# Mutating a nanobody against an Actinomadura GntR family transcriptional regulator

Target sequence: MLITIDETLNIPLADQIAAAVRGAVIRGDFAPGDRLPPAREVATALGVNLHTVLRGYQQLREEGLVDMRRGRATTIAASADAAGLAITEHIRSLVDLARRSGLDEHDLHTAISRAFGTT

Starting nanobody, numbered sequentially along the chain: QVQLQESGGGLVQAGGSLRLSCAASGRTDSIYFMGWFRQAPGKEREFVAAINWDSGRAKYVDSVKGRFTISRDNSKNTVYLEMNSLKPEDTAVYYCGAQGLALFPVTEPGSYDYWGQGTQVTVSS

Structure prediction before any mutation:
Amino acid sequence: MLITIDETLNIPLADQIAAAVRGAVIRGDFAPGDRLPPAREVATALGVNLHTVLRGYQQLREEGLVDMRRGRATTIAASADAAGLAITEHIRSLVDLARRSGLDEHDLHTAISRAFGTT
Amino acid sequence: QVQLQESGGGLVQAGGSLRLSCAASGRTDSIYFMGWFRQAPGKEREFVAAINWDSGRAKYVDSVKGRFTISRDNSKNTVYLEMNSLKPEDTAVYYCGAQGLALFPVTEPGSYDYWGQGTQVTVSS
């Protein structure tokens, strides 16, 4: 997934920054213990307000994906799980599609059971 | 700015080995990832391997896994690509790249801010 900040999207910039970091973890570009760029450097490179980047990083901390400490580099949390994160993102997308298509939770359980049984 | 200089290319028989080096100079404290890419005649520059400068963790394209190893020596600001079990299809100009902002995919050439001039690797059958 290419990372682009797009102000024309109906998604807050901080959420886009958080999604970019999640994408980097899912792709395997970052792993537990790896340092993220300082928020100021990201803000400068993307042309966005520093507080916006910090809010994105704070959201990741609240999700348990990064460790943030005052005066320290932000790192990917030891508990981060790229496979679990990727599965969660795929499930969110699947549920969104199901809702738009008139499918309910039972329909999804049936489809998932078939997938485990037929492929 | 960061300047990159590749070395170690050459002619080798199939099944042989080569070790490429990429020395970085300048503002190397701003590098997050270093990568190797290659470009065969008439083709796009394609991803081979990347290394997280800080952690040393590596990523490879599937076609080179088990044959190529990327490594770095921070004391020398140098990245290496050890290429074993070389095949004629590995023939290409190999480029070293450096990425200053690590939020972009390491497999995309457009994510890299600095490039070397390239070193030719030719694998004869």

All structures and binding effects here are computed predictions, not measurements.

## Step 1: p.Leu103Val

Q: What does p.Leu103Val do to the predicted binding strength?

A: It falls sharply. In the template, our best design so far, Leu103 of CDR3 rests against Val21 in a target helix. With valine, the nanobody can no longer be placed reliably. A shorter side chain that branches close to the backbone may fit this hydrophobic spot poorly. Leucine stays.

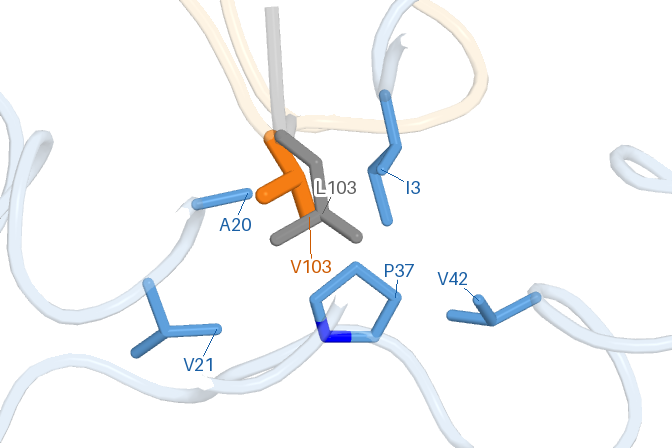
The p.Leu103Val site, with the old side chain gray, the new one orange, and target residues including Ala20 and Val21 blue. Throughout, dashed lines are the polar contacts of just the one model drawn; the discussion ignores those that don't recur across predictions.

## Step 2: p.Gly100Val/p.Ala102Met/p.Leu103Ile

Q: How would you characterise the impact of p.Gly100Val/p.Ala102Met/p.Leu103Ile on the modelled bound state?

A: It is strongly destabilised. In the template's CDR3, Gly100 has no consistent partner, Ala102 touches target Phe30, and Leu103 touches target Val21. The mutant has no dependable binding geometry. Isoleucine shares valine's early branching, but the added bulk at 100 and 102 could equally be responsible. None is kept.

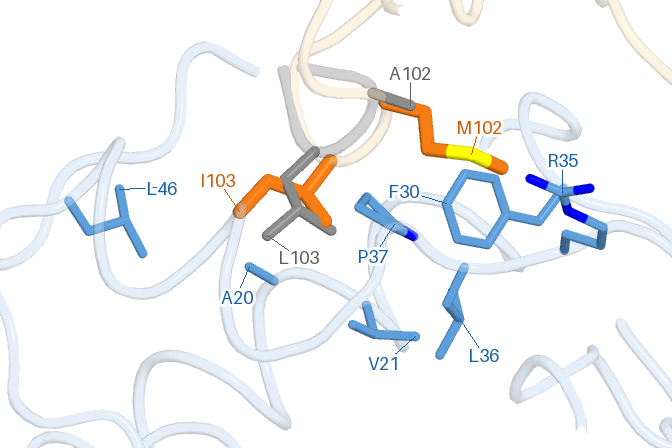
The p.Ala102Met/p.Leu103Ile sites with target Val21, Phe30 and Pro37.

## Step 3: p.Phe104Asp

Q: After p.Phe104Asp, how well is the nanobody expected to bind?

A: Probably better than before. Phe104 in CDR3 lay against target Ile3. Aspartate contacts Met1, Leu2 and Ile3 at the target's N-terminus and hydrogen-bonds to the backbone of Leu2 and Ile3. Binder Leu101 also gains target Met1 and Leu46 while losing Ala45. Even a hydrophobic stretch has polar backbone groups, which a carboxylate can plausibly use where a phenyl ring cannot. This becomes the template.

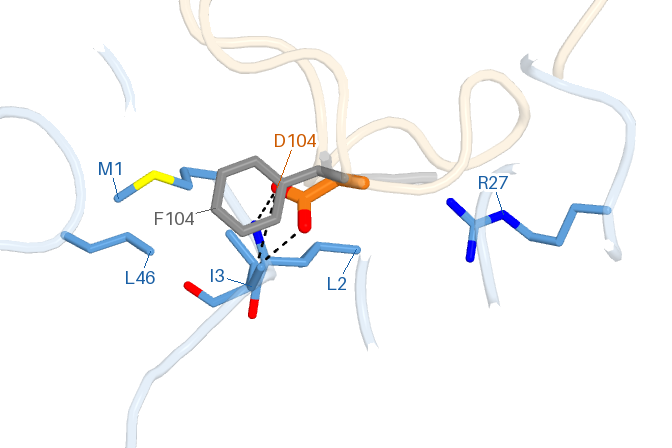
The p.Phe104Asp site beside target Met1, Leu2 and Ile3.

## Step 4: p.Asp113Phe

Q: What impact does p.Asp113Phe have on predicted binding strength?

A: Essentially none. Asp113 in CDR3 only grazes target Met1, whereas phenylalanine settles against it. Binder Ala102 gains target Pro37, but binder Leu101 loses target Leu46, so gains and losses may cancel. The template keeps aspartate.

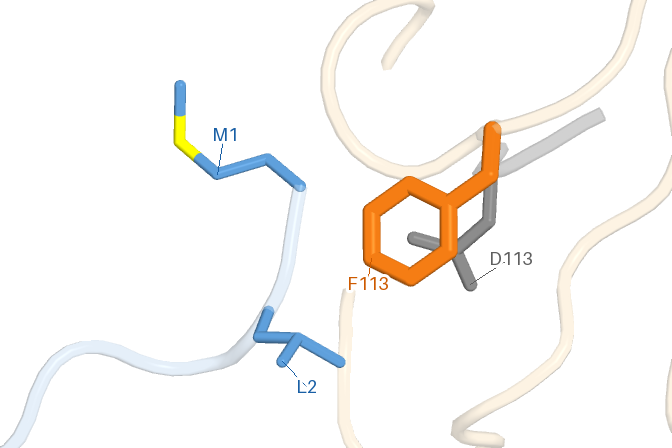
The p.Asp113Phe site near target Met1 and Leu2.

## Step 5: p.Leu101Trp

Q: How does the modelled bound state respond to p.Leu101Trp?

A: It is stabilised. Leu101 in CDR3 contacts target Met1 and the helical residues Val42 and Leu46. Tryptophan keeps these and adds Ala45, its broad ring presumably covering the hydrophobic patch more fully. Its binder neighbours change partners too: Ala102 moves from target Phe30 to Pro37, and Leu103 trades target Ile3 for Phe30. Trp101 joins the template.

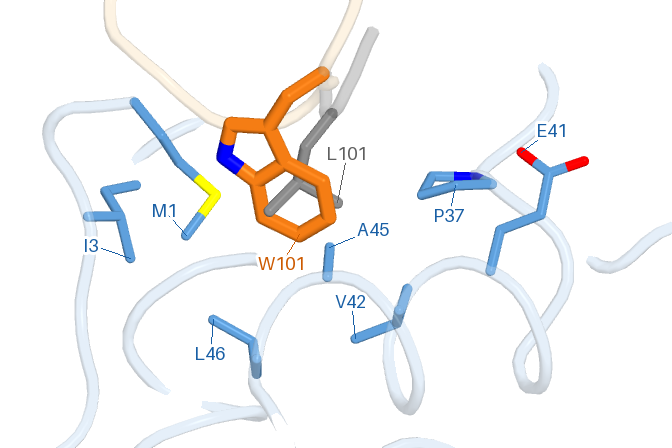
The p.Leu101Trp site among target Met1, Val42, Ala45 and Leu46.

## Step 6: p.Arg57Ile

Q: How well should the nanobody bind after p.Arg57Ile?

A: Probably far less well. Arg57 in CDR2 lies along Ala31 of a target loop and forms a salt bridge with Asp34. Isoleucine hardly reaches either. Shorter and uncharged, it seems to surrender both the packing and the charge pairing. Arginine stays.

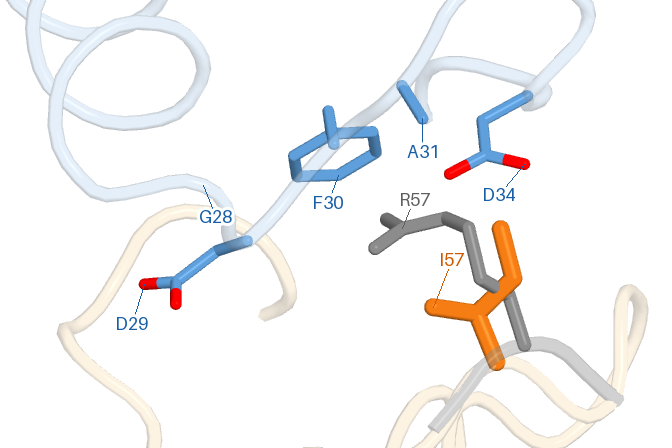
The p.Arg57Ile site opposite target Ala31 and Asp34.

## Step 7: p.Ser55Gly/p.Glu108Asp/p.Gly110Thr

Q: What happens to predicted binding strength with p.Ser55Gly/p.Glu108Asp/p.Gly110Thr?

A: It drops steeply. In the template, Ser55 of CDR2 skims target Asp34, while in CDR3 Glu108 contacts target Leu2 and Gly110 brushes Met1 and Leu2. The mutant's placement is uncertain. Shortening 108 or crowding 110 could disturb the fit at the target's N-terminus, but the mutations cannot be judged separately. The template stands.

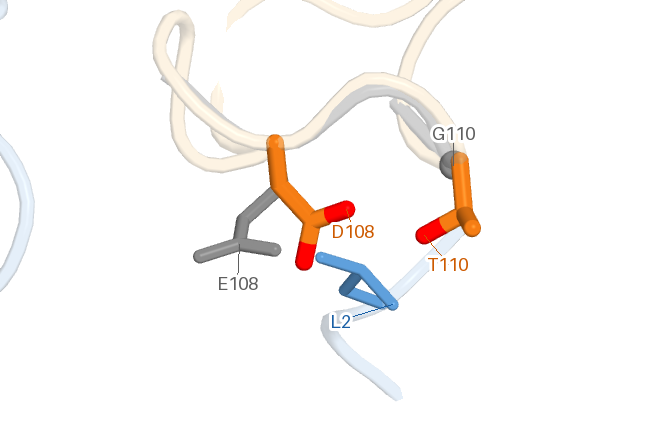
The p.Glu108Asp/p.Gly110Thr sites near target Leu2.

## Step 8: p.Asn52Val

Q: What does p.Asn52Val do to the modelled bound state?

A: It destabilises it. Asn52 in CDR2 has only a glancing contact with target Asp34, and valine an equally faint one with Asp29. These contacts explain little, though a nonpolar side chain may be ill suited to such acidic surroundings. Asparagine is retained.

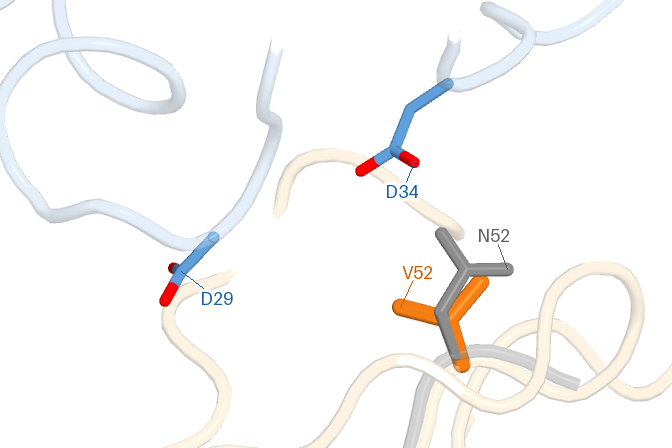
The p.Asn52Val site with target Asp29 and Asp34.

## Step 9: p.Asp104Ser

Q: With p.Asp104Ser, how well is the nanobody predicted to bind?

A: Probably less well than before. Serine at this CDR3 position still hydrogen-bonds to the backbone of target Leu2, but loses the bond to Ile3 and the packing along Met1 to Ile3. Binder Ala102 regains target Phe30. Polarity alone appears insufficient, as aspartate's reach and branched carboxylate engage more of the terminus. Asp104 stays.

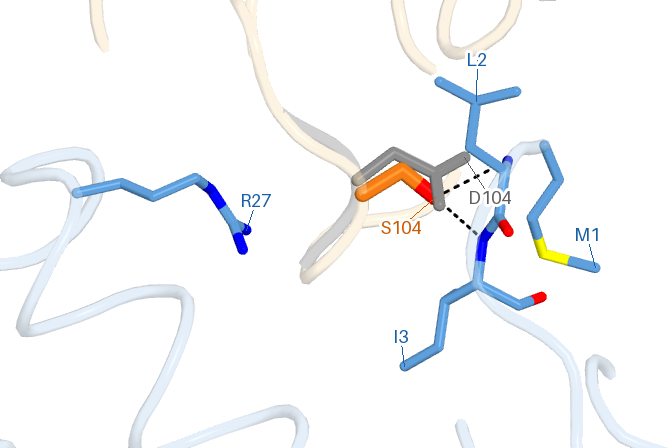
The p.Asp104Ser site beside target Met1, Leu2 and Ile3.

## Step 10: p.Phe33Arg

Q: How does p.Phe33Arg affect predicted binding strength?

A: It increases. Phe33 in CDR1 leaned on target Phe30, whereas arginine hydrogen-bonds to the backbone of target Asp29. Binder Tyr32 leaves target Pro37 for Phe30 and bonds to the Arg35 backbone, and binder Arg57 adds packing against target Asp34. A long, positively charged hydrogen-bond donor plausibly suits this aspartate-bearing loop, especially with a neighbour taking over the aromatic contact. Arg33 enters the template.

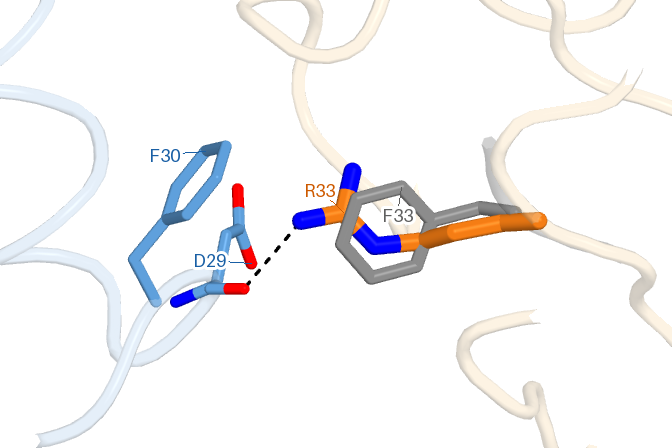
The p.Phe33Arg site facing target Asp29 and Phe30.

## Step 11: p.Gly100His

Q: How would you describe the modelled bound state after p.Gly100His?

A: It is practically unaltered. Neither glycine nor histidine at this CDR3 position makes lasting contact with the target. There appears to be room for a ring but no partner for it. The template keeps glycine.

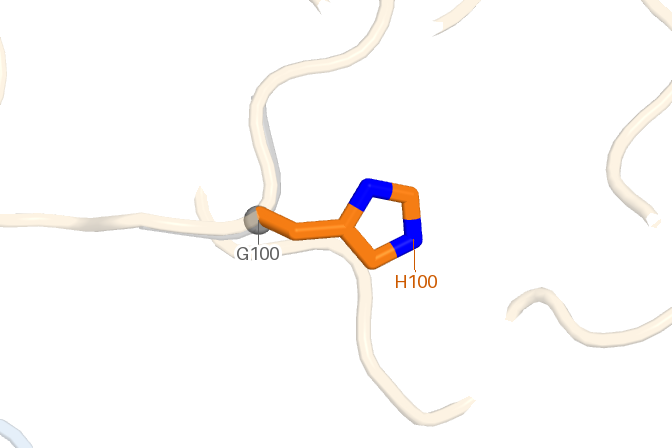
The p.Gly100His site, with no target residue close enough to be drawn.

## Step 12: p.Pro105Tyr

Q: After p.Pro105Tyr, what binding would you expect?

A: Probably much weaker than before. Pro105 in CDR3 nestles against target Ile3 and Arg27. Tyrosine keeps both and adds Leu2, and binder Asp104 gains packing on target Ile3, but binder Arg33 loses its bond to the target's Asp29 backbone. Extra contact is evidently no guarantee. Proline restricts its own backbone and may hold the loop in shape. It stays.

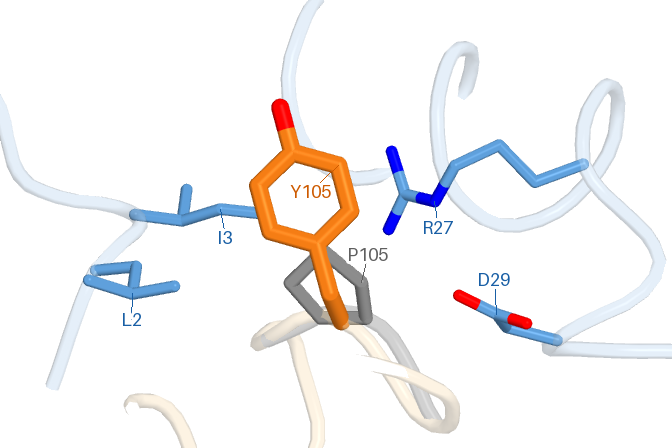
The p.Pro105Tyr site with target Leu2, Ile3, Arg27 and Asp29.

## Step 13: p.Asn52His

Q: What is the effect of p.Asn52His on predicted binding strength?

A: It decreases greatly. In the current template, Asn52 of CDR2 hydrogen-bonds to target Asp34, which histidine only brushes. Binder Arg57 loses its packing on Asp34 and bonds to the target's Gly28 backbone. Binder Arg33 gains contact with target Asp29, while binder Trp101 loses a hydrogen bond to the target's Ile3 backbone. Taken with valine, this suggests the site needs a side chain both compact and polar. Asparagine remains.

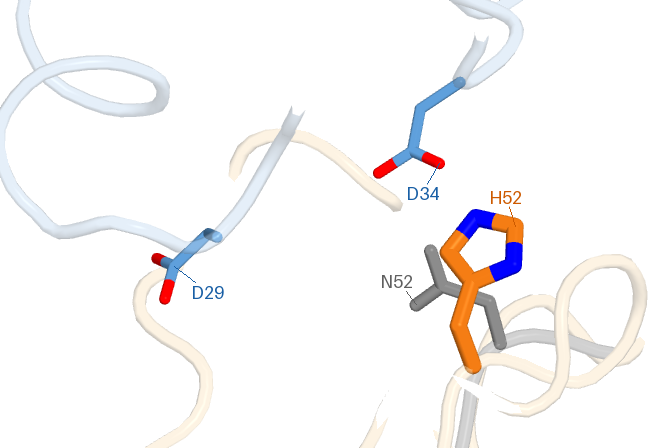
The p.Asn52His site near target Asp29 and Asp34.

## Step 14: p.Pro105Val

Q: How does the modelled bound state fare with p.Pro105Val?

A: It is severely destabilised. Proline's CDR3 contacts with target Ile3 and Arg27 give way to a complex that cannot be modelled with confidence. Valine is similar in size and also nonpolar, which points to proline's ring and backbone constraint as the likely requirement. The template is unchanged.

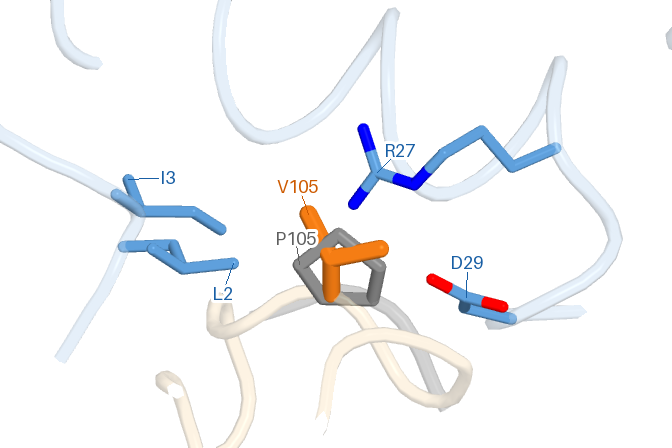
The p.Pro105Val site with target Ile3 and Arg27.

## Step 15: p.Pro105Lys

Q: How well is the nanobody likely to bind after p.Pro105Lys?

A: Probably far less well. Again, no trustworthy arrangement replaces the one with proline against target Ile3 and Arg27. Lysine lacks the constraining ring, and its positive charge may also be unwelcome beside that arginine. Proline is kept.

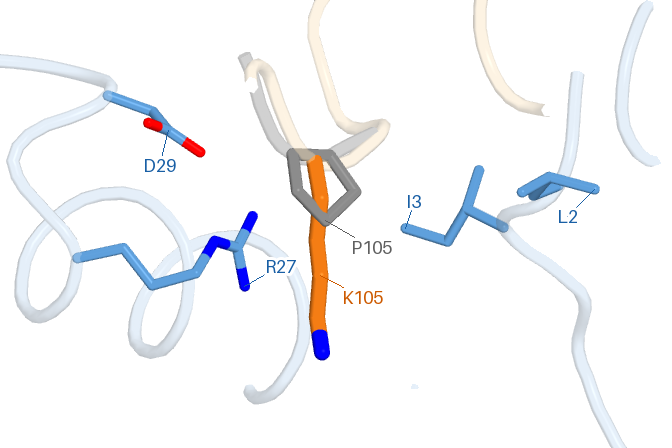
The p.Pro105Lys site with target Ile3 and Arg27.

## Step 16: p.Tyr32Trp/p.Gln99Leu/p.Gly100His

Q: What impact does p.Tyr32Trp/p.Gln99Leu/p.Gly100His have on predicted binding strength?

A: It rises. Tyr32 in CDR1 touched target Phe30 and bonded to the Arg35 backbone. Tryptophan instead spreads over target Leu36, Pro37 and Glu41, where the loop leads into a helix. In CDR3, neither glutamine nor leucine at 99 has a stable target partner, and His100, unlike glycine, just reaches Glu41. The larger ring at 32 is a tempting explanation, and His100 alone made no difference in step 11, but nothing isolates the cause. All three enter the template.

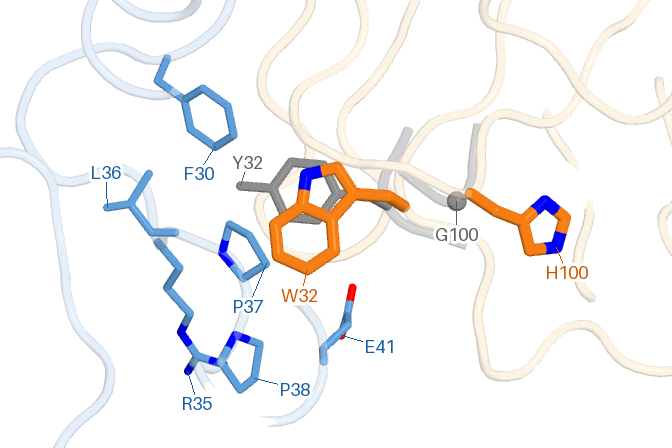
The p.Tyr32Trp/p.Gly100His sites near target Leu36, Pro37 and Glu41.

## Step 17: p.Lys59Asp

Q: How would you characterise the effect of p.Lys59Asp on the modelled bound state?

A: It is heavily destabilised. Lys59 in CDR2 forms a salt bridge with target Asp29 and hydrogen-bonds to the Arg27 backbone. With aspartate, no convincing complex emerges. Reversing the charge probably turns attraction into repulsion, and also removes the hydrogen-bond donor. Lysine stays.

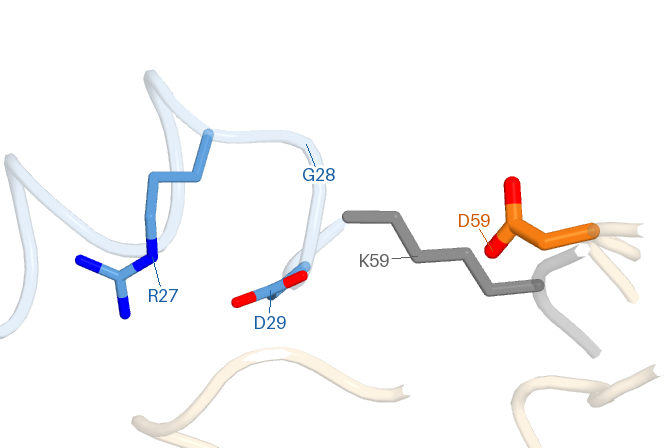
The p.Lys59Asp site opposite target Arg27, Gly28 and Asp29.

## Step 18: p.Trp32Tyr/p.Arg33Phe/p.Pro105Asn

Q: After p.Trp32Tyr/p.Arg33Phe/p.Pro105Asn, how well is the nanobody expected to bind?

A: Probably much less well. In CDR1, Tyr32 keeps target Pro37 but loses Leu36 and Glu41, and Phe33 exchanges the Asp29 backbone bond for contact with Phe30. In CDR3, Asn105 keeps target Arg27 but loses Leu2 and Ile3. Binder Trp101 also loses its bond to the target's Ile3 backbone, and target Phe30 passes from binder Leu103 to Ala102. Earlier steps give reason to suspect each mutation, so blame cannot be apportioned. None is kept.

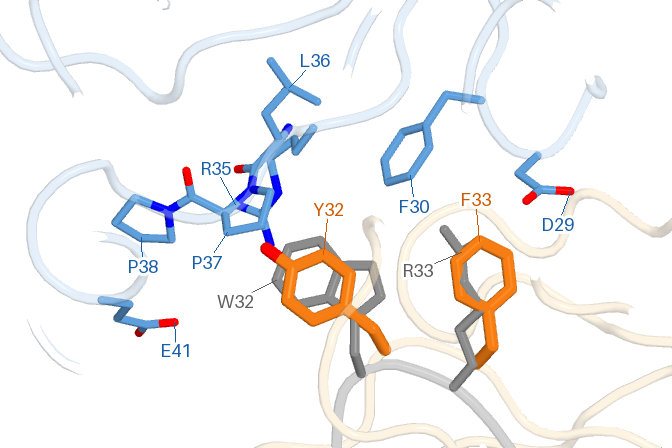
The p.Trp32Tyr/p.Arg33Phe sites with target Asp29, Phe30, Pro37 and Glu41.

## The resulting design

The best design overall is the template from step 16, carrying p.Tyr32Trp/p.Phe33Arg/p.Gln99Leu/p.Gly100His/p.Leu101Trp/p.Phe104Asp. It is predicted to bind far better than the starting nanobody, and its interface is modelled with confidence.

Final sequence: QVQLQESGGGLVQAGGSLRLSCAASGRTDSIWRMGWFRQAPGKEREFVAAINWDSGRAKYVDSVKGRFTISRDNSKNTVYLEMNSLKPEDTAVYYCGALHWALDPVTEPGSYDYWGQGTQVTVSS

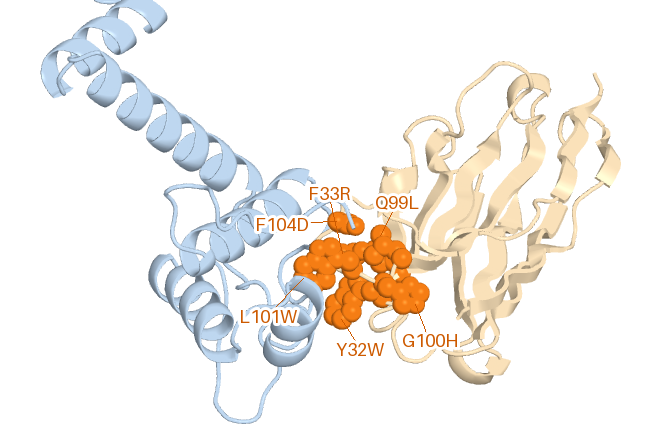
The whole final complex, with the target pale blue, the binder pale orange, and side chains that differ from the start as orange spheres.

## What this target wants from a binder

In CDR3, the predictions favor a large aromatic at 101 to cover target Met1, Val42, Ala45 and Leu46, leucine at 103 against Val21 and Phe30, aspartate at 104 for the N-terminal backbone, and proline at 105 against Leu2, Ile3 and Arg27. Binder Ala102 and Val106 add contacts with target Pro37 and Asp29 respectively, though neither was varied alone.

Along the target's loop from Asp29 to Asp34, they favor long, positively charged donors: binder Arg33 for the Asp29 backbone, Lys59 for its side chain, and Arg57 for Asp34, with a compact, polar Asn52 nearby. Binder Asp54, never mutated, pairs with target Arg35. Tryptophan at binder position 32 fits over target Leu36, Pro37 and Glu41, but is supported only in combination with other mutations.

The predictions argue against replacing binder Pro105, placing an early-branching side chain at 103, shrinking Asp104 to serine, putting valine or histidine at 52, and removing or reversing the positive charges at 57 and 59. Adding a ring at 100 or 113 offers no predicted gain by itself.